The target was the rRNA maturation RNase YbeY from Micrococcales, with the sequence: MNDVAETSPDQLPQVGIEVADPESEEQRVILEKVSVETLRSLVAFSFDRLCVSQATELGIAVIGEGEMERLHLEWMDLPGPTDVMSFPMDELVPGTTEHPAEGSLGDIALCASVAARQAQAAGHSLEDELCLLTLHGILHCLGYDHGTPEEEAEMFGIQRTLLEEFLGHPAPVETRH

The starting design was a 66-residue minibinder: MARLTKAERVERFYEKLLRELEEAGSGLTPEERAEVVDRQLEALERVFPEQYSREAMERFRRERGR

Co-folded model of the target and the binder:
Amino acid sequence: MNDVAETSPDQLPQVGIEVADPESEEQRVILEKVSVETLRSLVAFSFDRLCVSQATELGIAVIGEGEMERLHLEWMDLPGPTDVMSFPMDELVPGTTEHPAEGSLGDIALCASVAARQAQAAGHSLEDELCLLTLHGILHCLGYDHGTPEEEAEMFGIQRTLLEEFLGHPAPVETRH
Amino acid sequence: MARLTKAERVERFYEKLLRELEEAGSGLTPEERAEVVDRQLEALERVFPEQYSREAMERFRRERGR
Repeated sequence: MNDVAETSPDQLPQVGIEVADPESEEQRVILEKVSVETLRSLVAFSFDRLCVSQATELGIAVIGEGEMERLHLEWMDLPGPTDVMSFPMDELVPGTTEHPAEGSLGDIALCASVAARQAQAAGHSLEDELCLLTLHGILHCLGYDHGTPEEEAEMFGIQRTLLEEFLGHPAPVETRH
Repeated sequence: MARLTKAERVERFYEKLLRELEEAGSGLTPEERAEVVDRQLEALERVFPEQYSREAMERFRRERGR
């Protein structure tokens, strides 16, 4: 018998993307604009460019403002919703072409309502903003940070370069907090 | 590498979060650290229900000890 077991309900998908039930009609309208296919394509693109094996596992949840506010308070003791939170698991780092990184990257939570407001303020689409935030979360799970000017320049530089290539136009400007 | 089961994902996160909390030097007891991490896992289950199903969380807690 081969290694493939199609009937194991305990196995996770490699990249699992969920969109939460809306908390209001306003959120429903926003959440209906979320393209899971675009996010999945962004993940595959990012993994390839960062030398991360496509077998690497990642969870993504697109959630409402109330749930993000609760998560932000519970996890970071900070008030209000934020745009993205990442939860690294294996502490992977980018690999090489010969030795791509592989494992469980972790999970990323995206707040669609915050993303929509940021996109509007910055003059780009919600889809562009969600791609930016997802890539930002992936980089955090790979150990990038922006706590120093040097780290910030490296992380945002990679983020801008990859996002511009994926979108086919100048990268949307990241929102600073 | 074989894909993680949901229960294996819970176990990995539990151990990671516990290690990080211990390394932070909080002065918490082992029991208090376990309580913090349990709340963190409950938040992950709430936000990522397909990744951290209720059944997998309950199995992990049972196997870790009552």

The site on the target comprised strand residues, including Glu57 to Ala61, Phe87, Pro88 and Gly106 to Ala109, a helical stretch from Glu67 to Trp75, and a loop carrying Met89, Asp90 and Glu91. It mixed nonpolar surface with many acidic groups. All structures and binding outcomes were computational predictions, and none was measured experimentally.

The first variant carried p.Arg46Asp in the binder's second helix, where the arginine lay against target Arg70 and formed salt bridges with Glu67 and Glu74. It ranked far lower than the starting design, which remained the running best. No reliable binding arrangement emerged, probably because the change replaced attraction to the glutamates with repulsion.

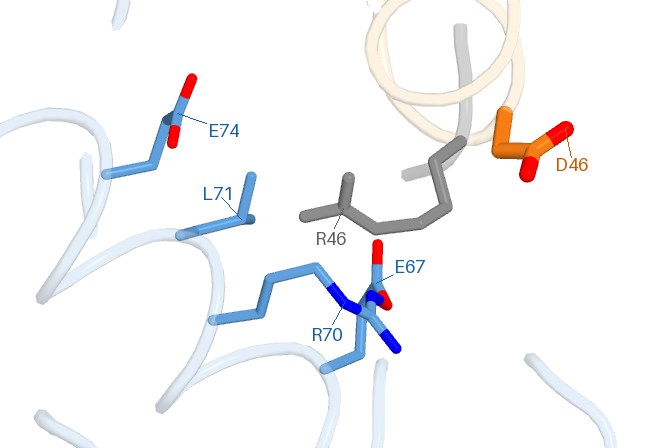
The p.Arg46Asp change, with the old side chain in gray, the new in orange, and target Glu67, Arg70, Leu71 and Glu74 in blue. These views use one predicted model apiece and draw its polar contacts as dashes; some don't hold up in repeat predictions, and the text doesn't count them.

The adjacent binder residue, which rested against target Ile63, Glu67 and Leu71, was altered by p.Val47Asp. The modelled interface deteriorated sharply. The aspartate lost Ile63 and Leu71 and sat close to the like charge of Glu67, suggesting that this spot suited a nonpolar side chain.

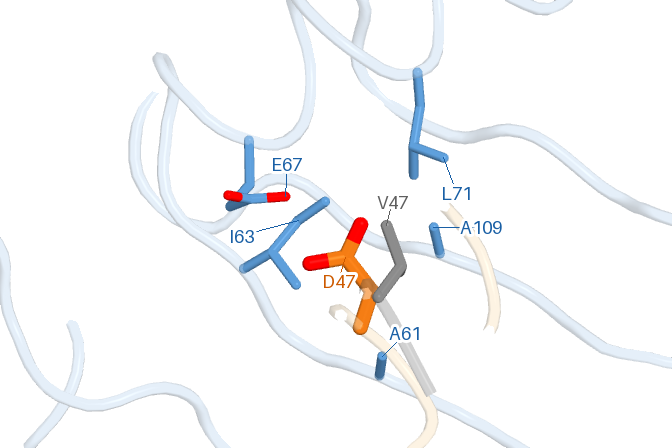
The p.Val47Asp change beside target Ile63, Glu67 and Leu71.

Another variant combined p.Leu4Gln, p.Arg12Glu, p.Leu17His and p.Phe48Leu. Binder Leu4 had made backbone hydrogen bonds to target Leu12 and Glu57, Arg12 had paired with Asp90, and Leu17 had touched Trp75. Binder Phe48, in the loop after the second helix, had contacted target Ile60, Ala61, Phe87 and Asp107 to Ala109. The calculation strongly disfavored the combination and could not place it with confidence. Charge reversal near Asp90 and loss of the aromatic ring were plausible causes, but could not be separated.

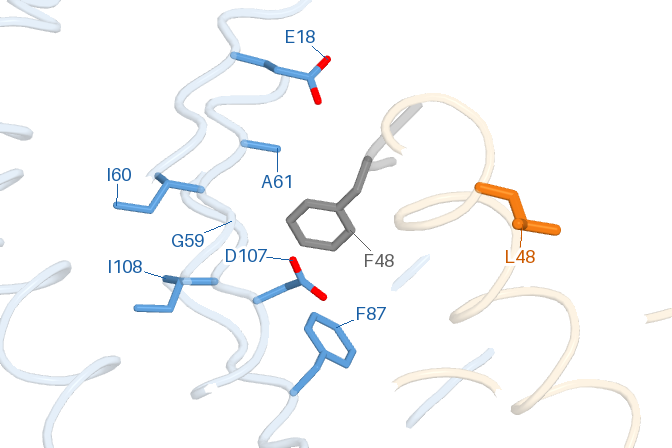
The p.Phe48Leu change, overlaid on the earlier pose, with target Ile60, Ala61, Phe87 and Ile108.

On its own, p.Phe48Arg replaced the same ring and its broad contact with the target's strands. This was predicted to impair binding severely, and the pose became uncertain. Despite the nearby target Asp107, the largely nonpolar patch probably could not compensate for burying a charge.

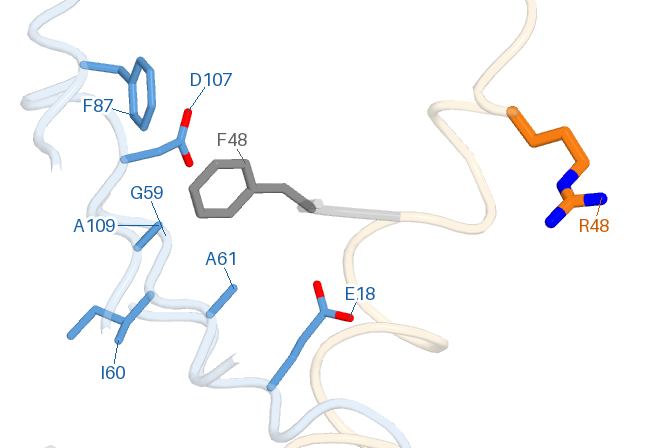
The p.Phe48Arg change, overlaid on the earlier pose, with target Ile60, Ala61, Phe87 and Asp107.

The changes p.Arg3Lys, p.Lys6Glu, p.Arg46Tyr and p.Gln51Tyr were made together. Binder Arg3 had touched target Gln14 and Glu57, Lys6 had engaged Asp10 and Leu12, Arg46 had bridged Glu67 and Glu74, and loop residue Gln51 had rested on Gly59. The variant came out far behind in the prediction. Binder Tyr51 gained a hydrogen bond to the target's Gly16 backbone, but Glu6 made no lasting contact and Tyr46 only grazed Glu67 and Arg70. Losing positive charges against an acidic surface may have outweighed the gain.

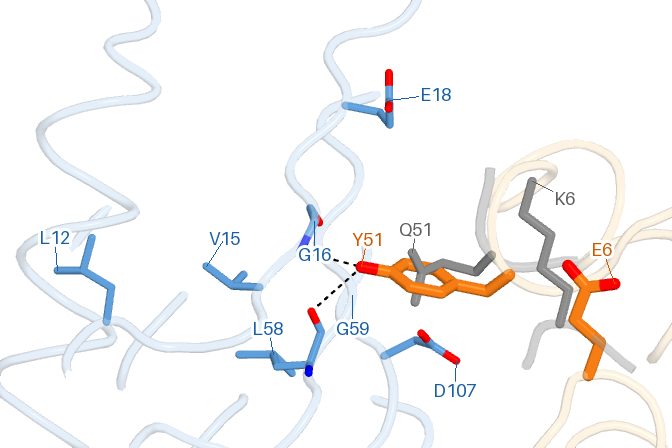
The p.Gln51Tyr and p.Lys6Glu changes with target Leu12, Gly16 and Gly59.

In and just before the first helix, p.Leu4Phe, p.Lys6Arg, p.Arg9Trp and p.Lys16Ile were combined. Binder Leu4 and Lys6 had made backbone hydrogen bonds to the target, Arg9 had formed salt bridges with Glu57 and Asp107, and Lys16 had bonded to the Pro88 backbone. This variant ranked much lower. Binder Trp9 and Ile16 still touched target Met89, but these polar interactions were gone, and the added nonpolar bulk apparently did not make up for them.

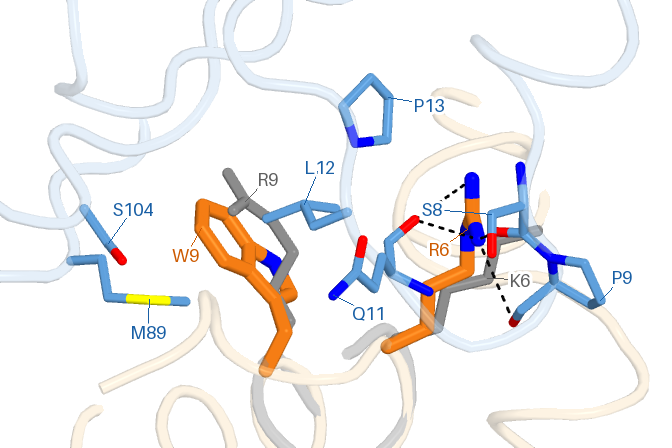
The p.Arg9Trp and p.Lys6Arg changes with target Gln11, Leu12, Met89 and Ser104.

The change p.Gln40Leu replaced a second-helix residue that lay against target Trp75. It was heavily disfavored by the calculation, which yielded no dependable pose. Leucine would ordinarily suit an aromatic neighbor, so the contacts did not explain this result.

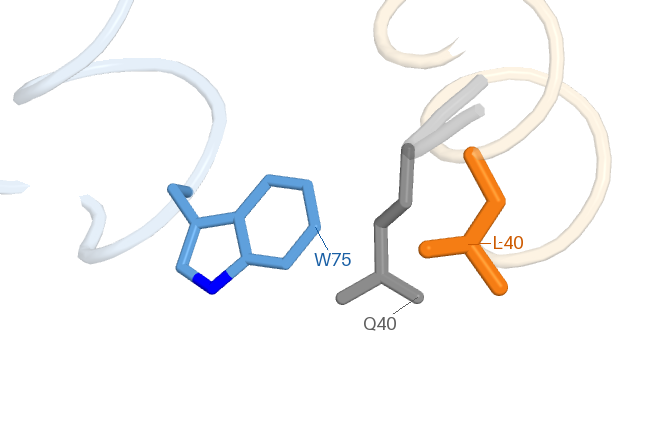
The p.Gln40Leu change, overlaid on the earlier pose, beside target Trp75.

Within the first helix, p.Phe13Met removed a ring that contacted target Phe87, Pro88 and Met89. The modelled interface improved, and this variant became the running best. The methionine retained only Met89, so the gain was not evident from the contacts. A flexible chain may have fitted there more easily than a rigid ring.

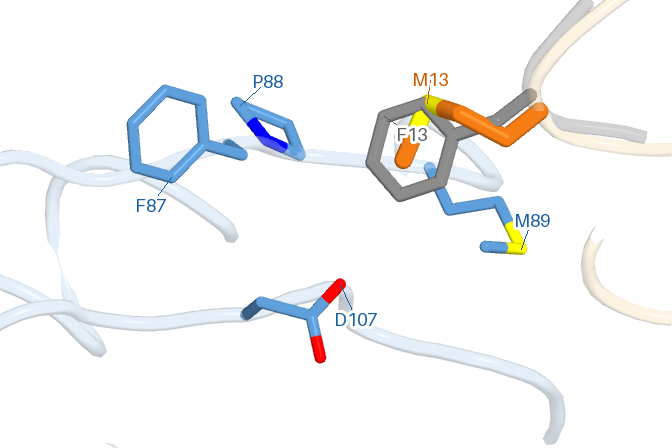
The p.Phe13Met change with target Phe87, Pro88, Met89 and Asp107.

That design then received p.Met13Arg, p.Gln51Arg, p.Glu58Leu and p.Phe60Leu. Binder Met13 had touched target Met89 and Gln51 had touched Gly59, while the other two positions, in the third helix, had no persistent target contact. The variant ranked higher and was carried forward as the running best. Both new arginines formed salt bridges with target Asp107, which binder Arg9 relinquished. Binder Arg13 also hydrogen-bonded to the backbone of target Phe87 and Pro88, and Arg51 to that of Gly106, while the leucines stayed off the interface. Arginine's ability to reach both a carboxylate and backbone carbonyls was a likely explanation, although no change was isolated.

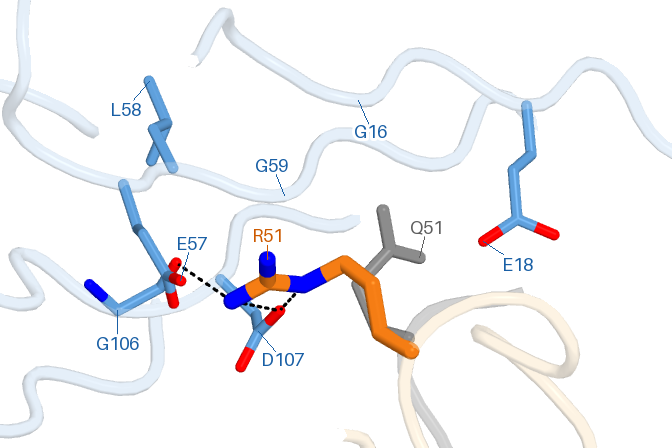
The p.Gln51Arg change with target Gly59, Gly106 and Asp107.

The next variant added p.Arg3Met, p.Leu4Lys, p.Arg9Lys and p.Lys16Glu. Binder Arg3 had brushed target Asp10 and Glu57, Leu4 and Arg9 had engaged Glu57, and Lys16 now touched Met89 and paired with Glu91. The set was predicted to impair binding greatly. Binder Lys9 kept the salt bridge, but Met3 lost contact, Lys4 scarcely reached Glu57, and Glu16 no longer paired with Glu91. A loosened amino terminus and the charge reversal could each have contributed.

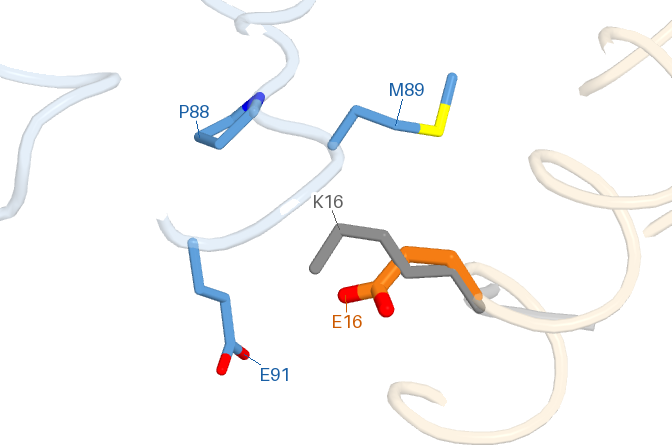
The p.Lys16Glu change with target Pro88, Met89 and Glu91.

With p.Leu17Ala, a first-helix side chain resting on target Trp75 was shortened. The variant ranked level with the running best and was not adopted. The alanine still reached Trp75, and binder Gln40 gained hydrogen bonds to target Glu74 and Trp75, while some contacts elsewhere lapsed. The leucine's bulk thus appeared dispensable.

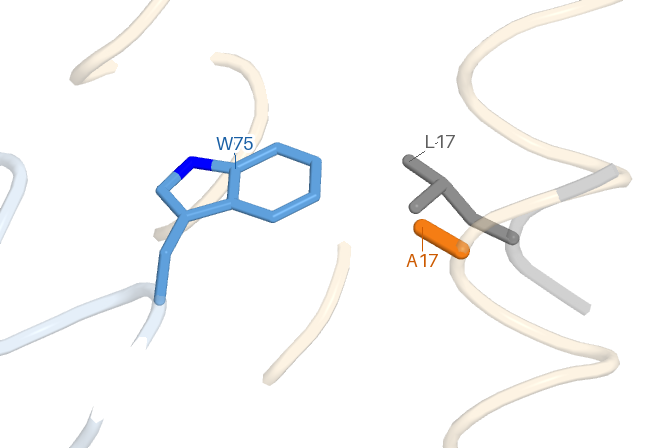
The p.Leu17Ala change beside target Trp75.

The change p.Lys16Leu addressed the binder lysine that lay on target Met89 and paired with Glu91. Predicted binding was essentially unchanged, and the lysine was retained. Leucine kept the Met89 contact without the salt bridge, implying that this charge pair added little.

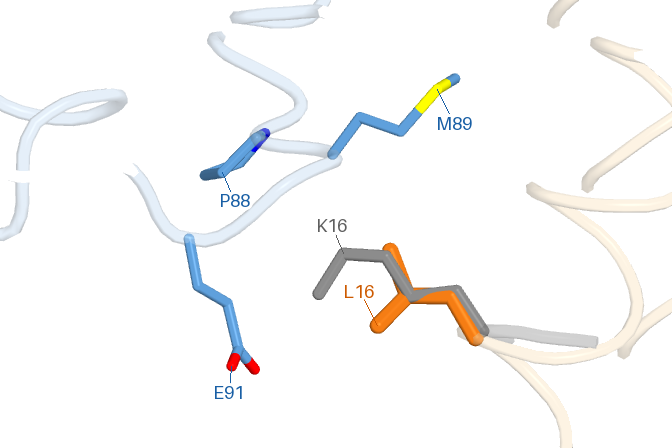
The p.Lys16Leu change with target Pro88, Met89 and Glu91.

In the binder's loop, p.Arg51Asn replaced the arginine that engaged target Gly59, Gly106 and Asp107. It came out behind in the prediction. Asparagine hydrogen-bonded to Asp107 but lost the salt bridge and both glycine contacts, which suggested that arginine's length and charge were useful here.

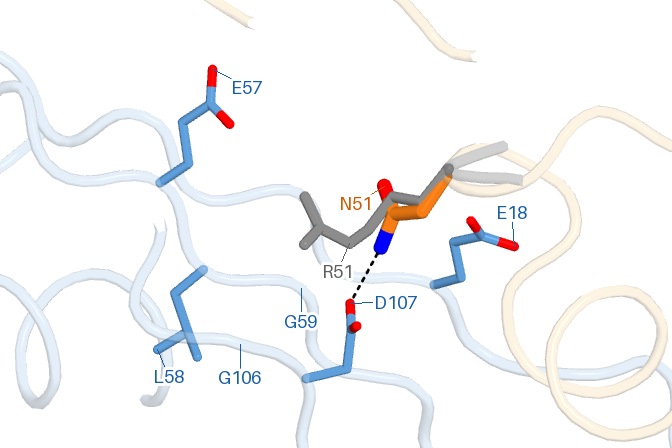
The p.Arg51Asn change with target Gly59, Gly106 and Asp107.

A further variant joined p.Ala2Glu, p.Arg9Val, p.Leu17Trp and p.Phe48Lys. Binder Ala2 had no regular partner, Arg9 had paired with target Glu57, Leu17 had touched Trp75, and Phe48 had covered the patch around Ile60 and Phe87. The modelled interface deteriorated drastically, leaving no trustworthy arrangement. A charge at binder position 48 was a likely contributor, given the earlier result with arginine, though the other changes may also have mattered.

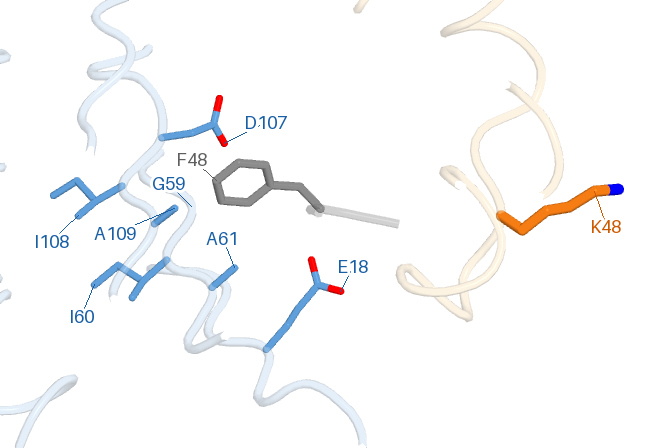
The p.Phe48Lys change, overlaid on the earlier pose, with target Ile60, Ala61, Asp107 and Ile108.

The changes p.Arg9Glu, p.Leu17Phe, p.Arg46His and p.Arg51Thr were also combined. The binder's arginines had paired with target Glu57, Glu67 and Asp107, respectively, and Leu17 had touched Trp75. The variant ranked lower than the running best. Binder Phe17 kept Trp75 and Thr51 touched target Leu12, but none of the replacements kept a salt bridge. Reduced charge complementarity was the probable cause, perhaps softened by a new pairing of binder Arg3 with target Glu57.

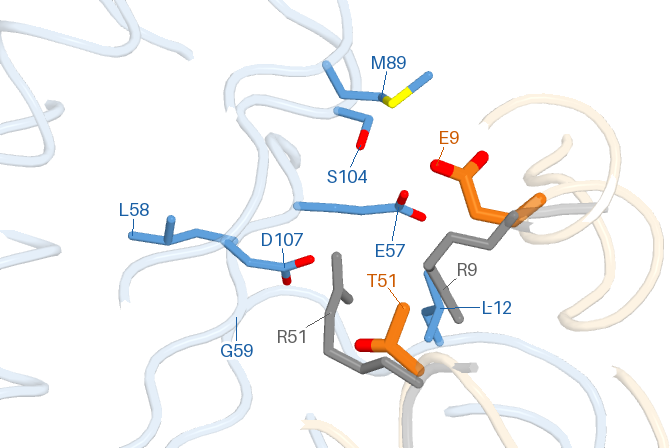
The p.Arg51Thr and p.Arg9Glu changes with target Leu12, Glu57 and Asp107.

The best design overall therefore differed from the start by p.Phe13Arg, p.Gln51Arg, p.Glu58Leu and p.Phe60Leu. It ranked far higher than the starting design, and its interface was predicted with confidence. Its sequence was: MARLTKAERVERRYEKLLRELEEAGSGLTPEERAEVVDRQLEALERVFPERYSREAMLRLRRERGR

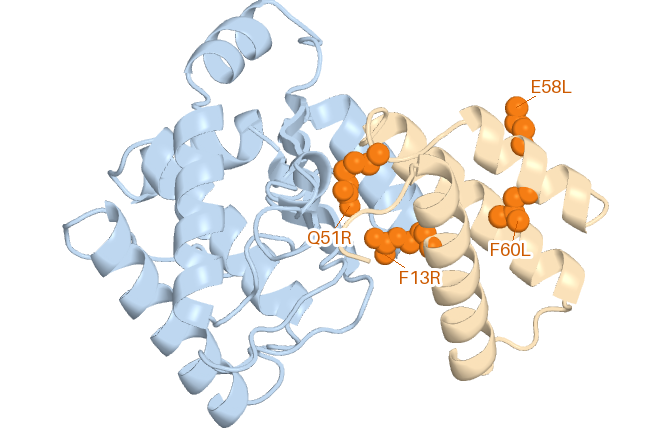
The final complex, with the target in pale blue, the binder in pale orange, and side chains differing from the start as orange spheres.

The predictions favored a nonpolar core, with binder Phe48 on the target's strands and Val47 against Ile63 and Leu71, surrounded by long, positively charged side chains. Single changes supported binder Arg46 near target Glu67 and Arg51 at Asp107. Binder Arg13 at Asp107 and the Phe87 and Pro88 backbone, Arg9 at Glu57 and Arg12 at Asp90 fitted the same pattern, but were never tested alone. Beside target Trp75, binder position 40 favored glutamine over leucine, whereas position 17 tolerated alanine; near Met89, position 16 accepted leucine. The calculations argued against charge at binder positions 47 and 48, acidic residues facing the target's carboxylates, and trading the arginines at 46 and 51 for shorter side chains without a positive charge.